Designing a minibinder against a bacterial DUF2318 domain-containing protein

Target sequence: MNASGNNPASTPVATNPAPDGTEARDVRIALSELSSTAKFFDYKLSDNKPVRFFVIKSSDGVYRAALDACDTCYHAKKGYHQQGDDMICNNCGLHFHSSQINEVHGGCNPVSLPRTIDGNQLVIKASELETRGRYF

Starting binder: SELRMTEEQMDELYREFEEALPEARSAIDFMRILRDFLEERFSPSSEEYHALNASFQEGFNDYVEEYGLEQ

Computed backbone of the complex, before any changes:
Amino acid sequence: MNASGNNPASTPVATNPAPDGTEARDVRIALSELSSTAKFFDYKLSDNKPVRFFVIKSSDGVYRAALDACDTCYHAKKGYHQQGDDMICNNCGLHFHSSQINEVHGGCNPVSLPRTIDGNQLVIKASELETRGRYF
Amino acid sequence: SELRMTEEQMDELYREFEEALPEARSAIDFMRILRDFLEERFSPSSEEYHALNASFQEGFNDYVEEYGLEQ
């Protein structure tokens, strides 16, 4: 568990009910809720495993999404916090510029979450989250 | 943004970084050595830090294969 001052609060993702109420579904987030401050979300996979991710509008104006985890440090379960335009891994201490999210992969870079823009919403397909459960 | 290092300077920095790596036993060792290396030389907010961090981590998989490190 990260220190309380460094682990940003997260928002449970609102989902439409599936027939049994436990199935994962696509994430839709209004662009008006997003800013240069990373916003963290909790998402429950179809098997009830919790996944944490974040979304940020980087300084280049691009809406970016990533897991609150990386290939190297996910086992420590510490995630990232933000300082300015950087996301900082709470385990290894390296800084990752937010404009590199979705562009630079591997190592301790936040694991990329593909996303699209649909009208006034950022969309993350449920399948992208379902395939990334191993980091949690 | 404009990186102010020459290719030769970047190659020299990578060679210096590699000199610290023989003691690494794991992927996290690689990352901590990289962090220490970058922070000794550059502000974490600098374009140089971000460019080198990206570039040196791209070399990580080659390093893992060559030295047989655990991830």

Every structure and every effect on binding described here is predicted by computation, and none is measured.

1. L38→A + A54→T + Q57→Y appears, in prediction, to impair binding severely, so the starting design remains the current lead. In that design, L38 on binder helix 2 grazes target L94, while on helix 3 A54 rests against target V104 and Q57 hydrogen-bonds to the backbone of target C108. The variant has no reliable docked arrangement. Bulkier residues at 54 and 57 may crowd the interface, but the three swaps cannot be judged separately.

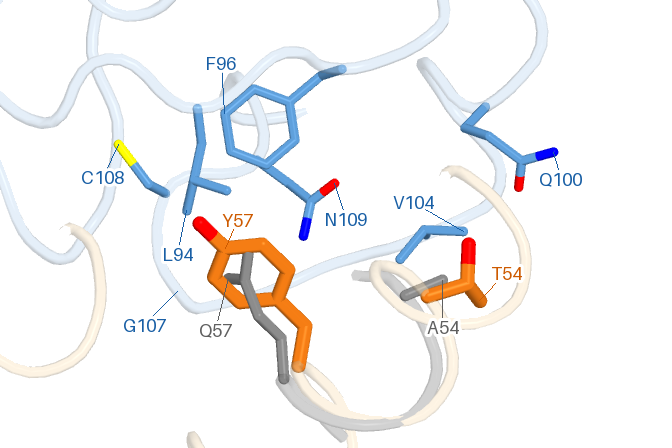
Q57→Y and A54→T near target F96, V104 and C108, with old side chains in gray, new ones in orange and target residues in blue. In every panel, a dashed line is a polar contact in that particular model; some don't hold up in repeat predictions, and the text doesn't count them.

2. Compared with the current lead, the binder carrying H50→N shows a large loss of predicted affinity and is set aside. On helix 3, H50 hydrogen-bonds to target D86, lies against target H97 and makes a backbone hydrogen bond with target Q100. Asparagine keeps only the H97 contact. The lost bonds may matter in this particular design, though that does not establish a general need for histidine.

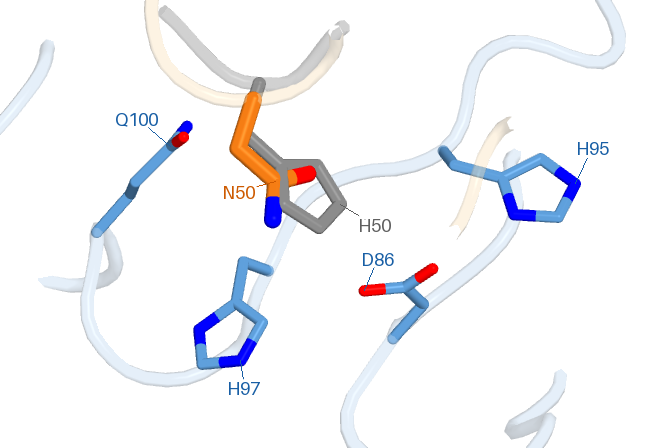
H50→N with target D86, H95, H97 and Q100.

3. What R32→Q does to predicted binding is reduce it sharply, and the lead stands. R32, on helix 2, only brushes target N91, yet with glutamine the binder cannot be placed with confidence. The swap shortens the side chain and removes a positive charge, but so faint a contact does not explain so large an effect.

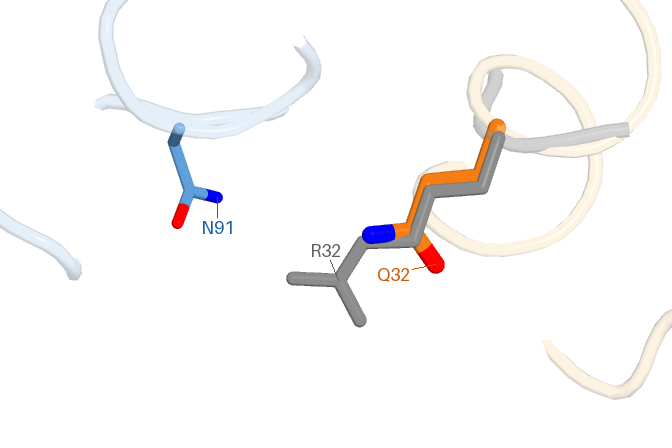
R32→Q beside target N91, with the variant laid onto the lead's pose.

4. For the L34→F variant, predicted binding improves, and it becomes the current lead. Leucine and phenylalanine both lie against target L94 from helix 2, so the new contacts arise elsewhere. Binder I28 now reaches target N91, and binder R32 hydrogen-bonds to the N91 backbone, while also coming near the like charge of target K78. The larger ring may help indirectly by adjusting how the helix sits.

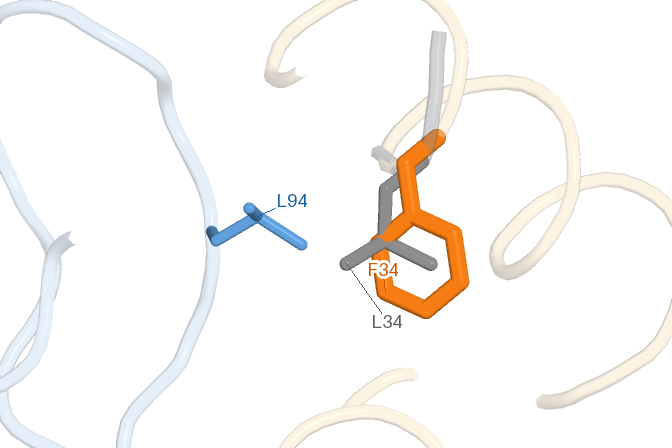
L34→F beside target L94.

5. The A27→I + M31→Q + H50→R variant is predicted to bind more strongly than the current lead, and all three swaps are carried forward. On helix 2, isoleucine turns a glancing contact with target T72 into real packing. M31 lies against target T72, C92, L94, G107 and C108, whereas glutamine keeps L94 and uses its amide to hydrogen-bond to T72. R50 retains target H97 but gives up the bonds to D86 and Q100, so these are evidently dispensable here.

Elsewhere, binder Q57 gains contact with target G107, binder Q71 packs against and hydrogen-bonds to target H75, and binder F34 eases away from target L94. A better fit around T72, whose methyl and hydroxyl suit a mix of nonpolar and polar partners, is a plausible reason for the gain, but no single swap can claim it.

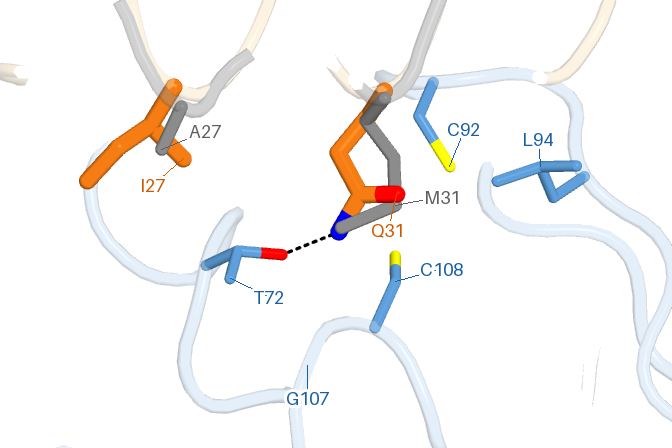
M31→Q and A27→I with target T72, C92, L94, G107 and C108.

6. I28→V appears to have no real effect on predicted binding, and the lead keeps isoleucine. Both residues reach from helix 2 to target N91 and C92, and in the variant binder Q31 also meets C92. Valine is branched like isoleucine but one carbon smaller, which suggests that this carbon contributes little.

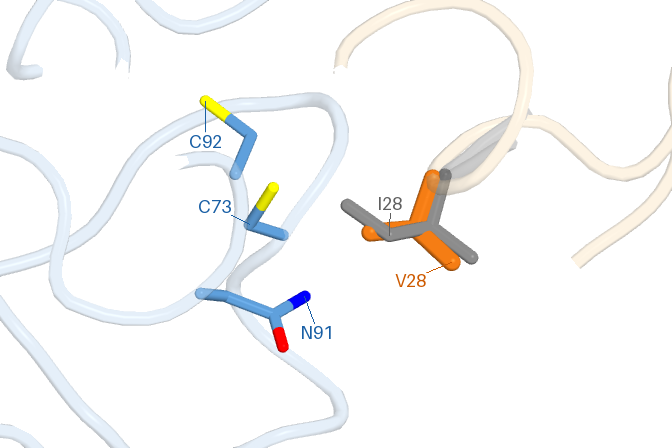
I28→V with target C73, N91 and C92.

7. Against the current lead, the binder carrying F34→V + R35→E + E58→F shows a steep drop in computed affinity and is discarded. In the lead, F34 skims target L94, and E58 on helix 3 touches target V104. R35, on helix 2, hydrogen-bonds to the backbone of target C92 and lies along G93 and L94. No dependable pose emerges for the variant. Glutamate cannot donate arginine's hydrogen bond, making it a suspect, although the other swaps may contribute.

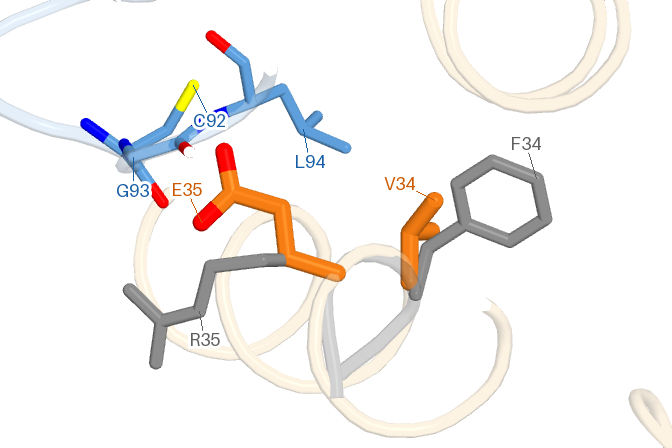
R35→E and F34→V near target C92, G93 and L94, with the variant laid onto the lead's pose.

8. The predicted effect of L38→Y is to reduce binding, so leucine stays. Tyrosine packs against target L94, which leucine hardly reaches. However, binder R32 loses its contact with target C92 and its proximity to K78, and binder Q57 stops packing against target C108. The bulky ring probably gains its local contact at the expense of the wider fit.

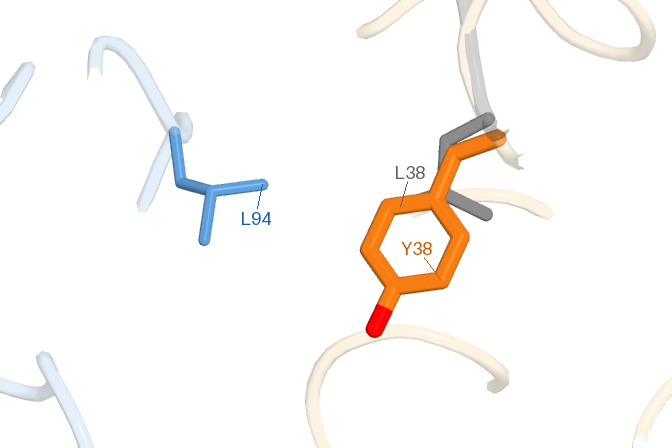
L38→Y beside target L94.

9. For R32→K + N53→Q + A54→E, modelled binding deteriorates greatly, and the lead is unchanged. In the lead, R32 hydrogen-bonds to both the side chain and the backbone of target N91. Lysine keeps the charge but holds only the contact with target C92, and binder I28 slips off C92. On helix 3, Q53 preserves asparagine's bond to the target H95 backbone and adds contacts with L94 and F96, while E54 still touches target V104. The lost N91 bonds may be responsible, as may a charge placed against nonpolar V104.

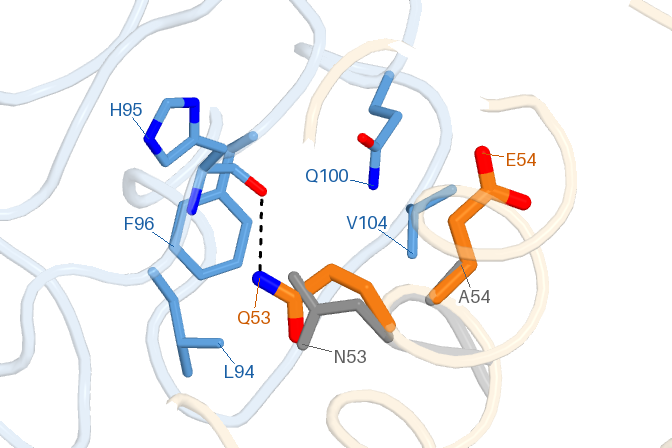
N53→Q and A54→E with target L94, H95, F96, Q100 and V104.

10. It seems from the prediction that R50→G binds about as strongly as the current lead, which retains arginine. Glycine gives up the packing on target H97 and only just reaches Q100. The side chain at 50 therefore appears to add little in this lead. The heavy cost of H50→N in the starting design may depend on that background, or on asparagine itself.

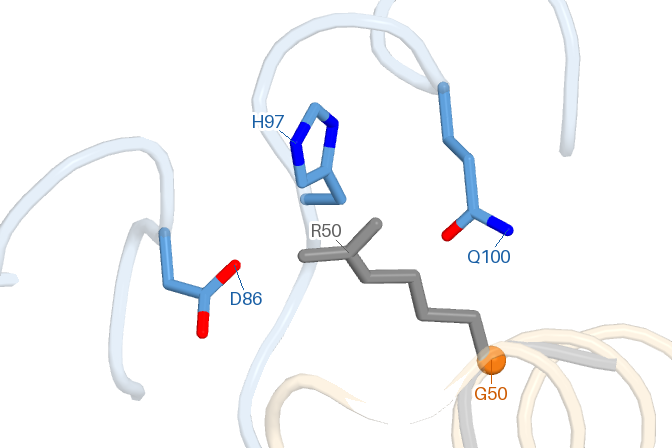
R50→G with target D86, H97 and Q100.

11. I28→V + P44→Q + A54→P appears to impair computed binding greatly and is not kept. The original residues touch target N91 and C92, H95, and V104, respectively, while the variant finds no convincing position. Since I28→V alone is tolerated, suspicion falls on the other swaps. Removing P44 may loosen a binder loop, and proline at 54, lacking a backbone NH, may disrupt helix 3.

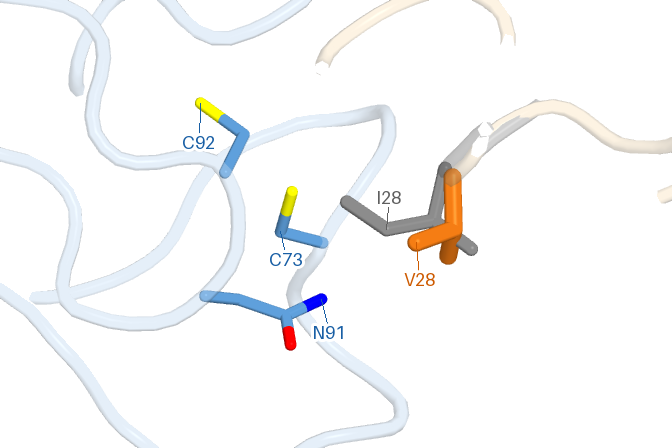
I28→V near target C73, N91 and C92, with the variant laid onto the lead's pose.

12. Relative to the current lead, the binder carrying Q31→N + R32→K + E58→I loses predicted affinity and is dropped. N31 keeps the hydrogen bond to target T72 and the contact with L94, adding C92, and I58 touches target V104 as glutamate does. K32 lies against target N91 and C92 but makes no hydrogen bond to N91. Binder I28 also loses target C92, and binder A54 loses V104. Again, lysine seems a poor substitute for arginine's broad, hydrogen-donating guanidinium group, though the swap is not isolated.

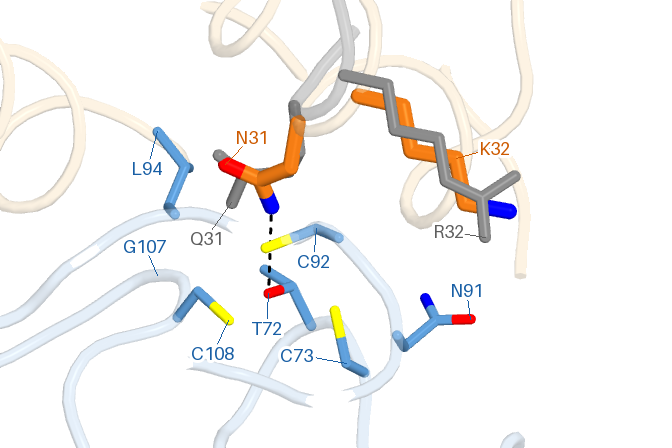
Q31→N and R32→K with target T72, N91, C92 and L94.

13. What I27→H + R32→Y + P44→L does to modelled binding is weaken it drastically, leaving the lead in place. The swaps replace the isoleucine against target T72, the arginine bonded to target N91 and the loop proline against target H95. No trustworthy complex results, so the new contacts cannot be read and the cause remains open.

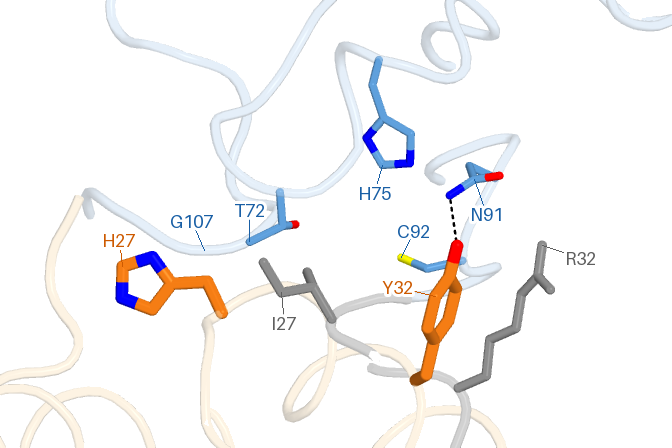
R32→Y and I27→H with target T72, H75, N91 and C92.

14. For R35→L + E39→D + F60→N, binding is expected to deteriorate sharply, and none of the swaps is kept. Leucine still covers target G93 and L94 but cannot hydrogen-bond to the C92 backbone. The shorter D39 loses helix 2's faint contacts from this position to target G93 and H95. On helix 3, N60 stays against target G107 and trades ring packing on T72 for a hydrogen bond. Binder I28 also leaves target N91 and C92, suggesting that the hold on this loop loosens.

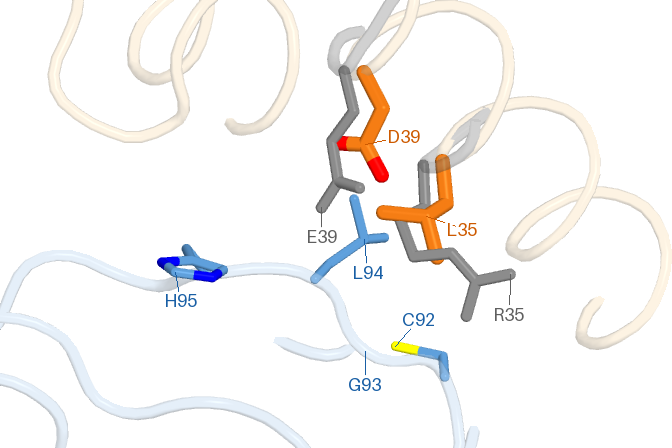
R35→L and E39→D with target C92, G93, L94 and H95.

15. The R32→F + Q57→L + F60→W variant seems, by computation, to bind far less strongly than the current lead, and is set aside. F32 touches target N91 and C92 without hydrogen bonding. L57 keeps target F96 and G107 and adds V104, but loses C108 and its backbone bond. W60 makes no lasting contact, where phenylalanine covers target T72 and G107. Binder I28 loses target N91 and C92 as well. Nonpolar bulk apparently does not make up for the missing bonds, though tryptophan's poor fit may share the blame.

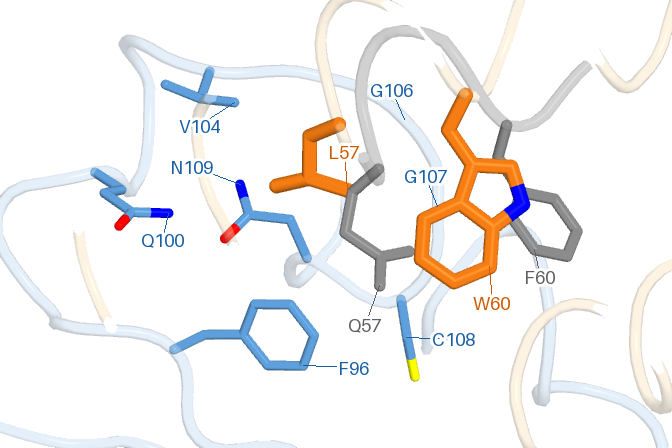
Q57→L and F60→W with target F96, V104, G107 and C108.

16. R32→E + R35→F + Q71→Y appears to impair predicted binding, so the lead holds. E32 has no stable contact with the target, even though it removes the like-charge pairing with target K78. F35 covers target G93 and L94 without the bond to C92. At the binder's C-terminus, Y71 exchanges glutamine's hydrogen bond to target H75 for one to the backbone of target D71, and lies against T72, Y74 and H75. These added contacts probably fail to offset what the arginines provide.

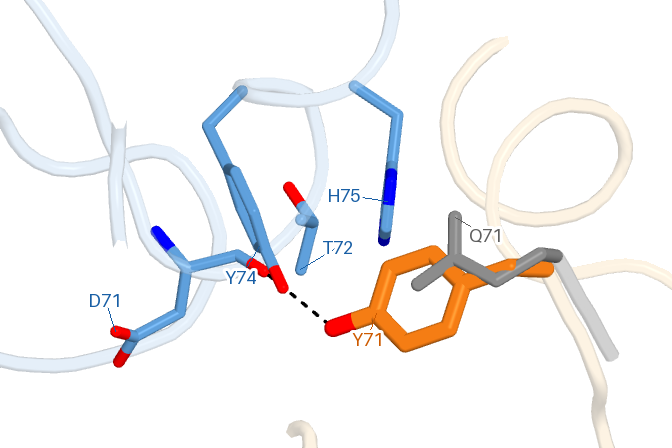
Binder Q71→Y with target D71, T72, Y74 and H75.

17. In comparison to the current lead, the binder carrying E58→I shows essentially no change in predicted affinity, and glutamate stays. Both residues touch target V104, so this contact seems to need neither a charge nor a more hydrophobic partner. The result also points toward the swaps at 31 and 32 as the source of the loss in variant 12.

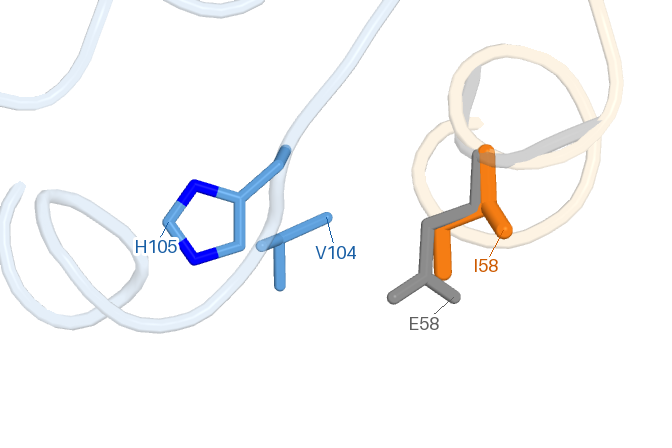
E58→I with target V104 and H105.

18. The computed effect of Q31→Y + R32→Q + Q57→F is to reduce binding greatly, and the variant is dropped. The original side chains hydrogen-bond to target T72, N91 and the C108 backbone, respectively. With all three replaced, the docking is uncertain. R32→Q alone is very costly in the starting design, so the new rings need not be the cause.

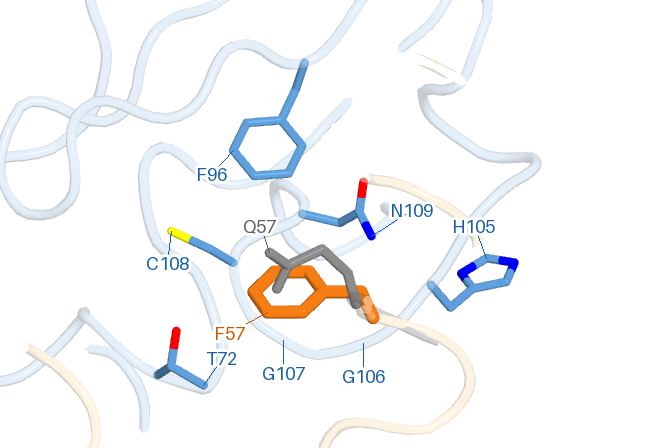
Q57→F near target F96, G107 and C108, with the variant laid onto the lead's pose.

19. For the N53→Y variant, predicted binding deteriorates severely, and asparagine is retained. N53 hydrogen-bonds to the backbone of target H95, on a strand, and with tyrosine the binder has no credible pose. The ring probably cannot fit where the small amide sits or reproduce its bond.

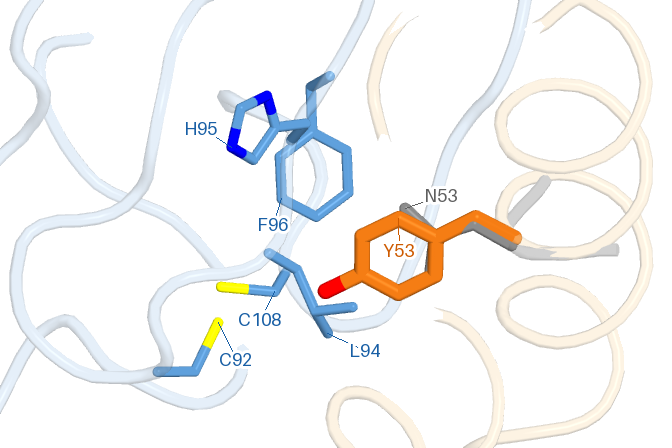
N53→Y near target L94, H95 and F96, with the variant laid onto the lead's pose.

The best design overall is variant 5, which carries A27→I + M31→Q + L34→F + H50→R. Its interface is modelled with confidence, and it is predicted to bind far better than the starting design.

Final binder: SELRMTEEQMDELYREFEEALPEARSIIDFQRIFRDFLEERFSPSSEEYRALNASFQEGFNDYVEEYGLEQ

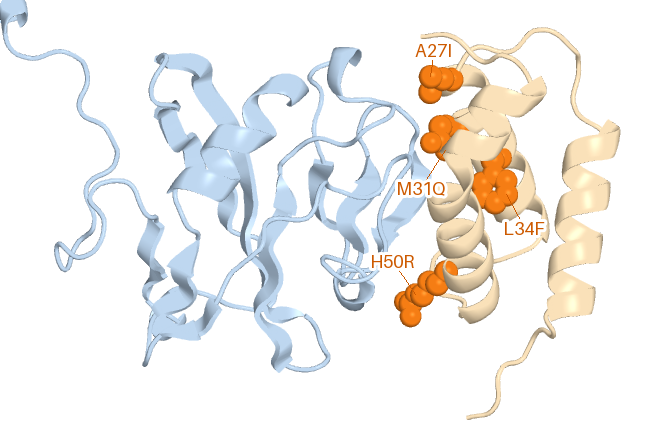
The final complex, with the target in pale blue, the binder in pale orange and side chains that differ from the start as orange spheres.

For this target, the predictions favor side chains that hydrogen-bond to its exposed backbone. From helix 2, binder R32 and R35 hold target N91 and C92. From helix 3, binder Y49 and N53 bond to target H95, and binder Q57 to target C108. Single swaps support arginine at 32 and asparagine at 53, whereas the case for R35 and Q57 rests on combined swaps, and Y49 is untested.

Around these bonds, the favored design sets binder I27, Q31 and F60 against target T72, a branched nonpolar residue at binder 28 against target N91 and C92, and the small binder A54 against target V104. Binder P44 and Q71 add loop contacts with target H95 and H75. Phenylalanine at binder 34 helps, apparently indirectly, while the final design tolerates valine at 28, glycine at 50 and isoleucine at 58.

The predictions argue against replacing either helix 2 arginine, even with lysine at 32, and against tyrosine at binder 38 or 53. They also discourage trading hydrogen bonds for nonpolar bulk, since a swap can add a contact locally while the interface as a whole is predicted to weaken.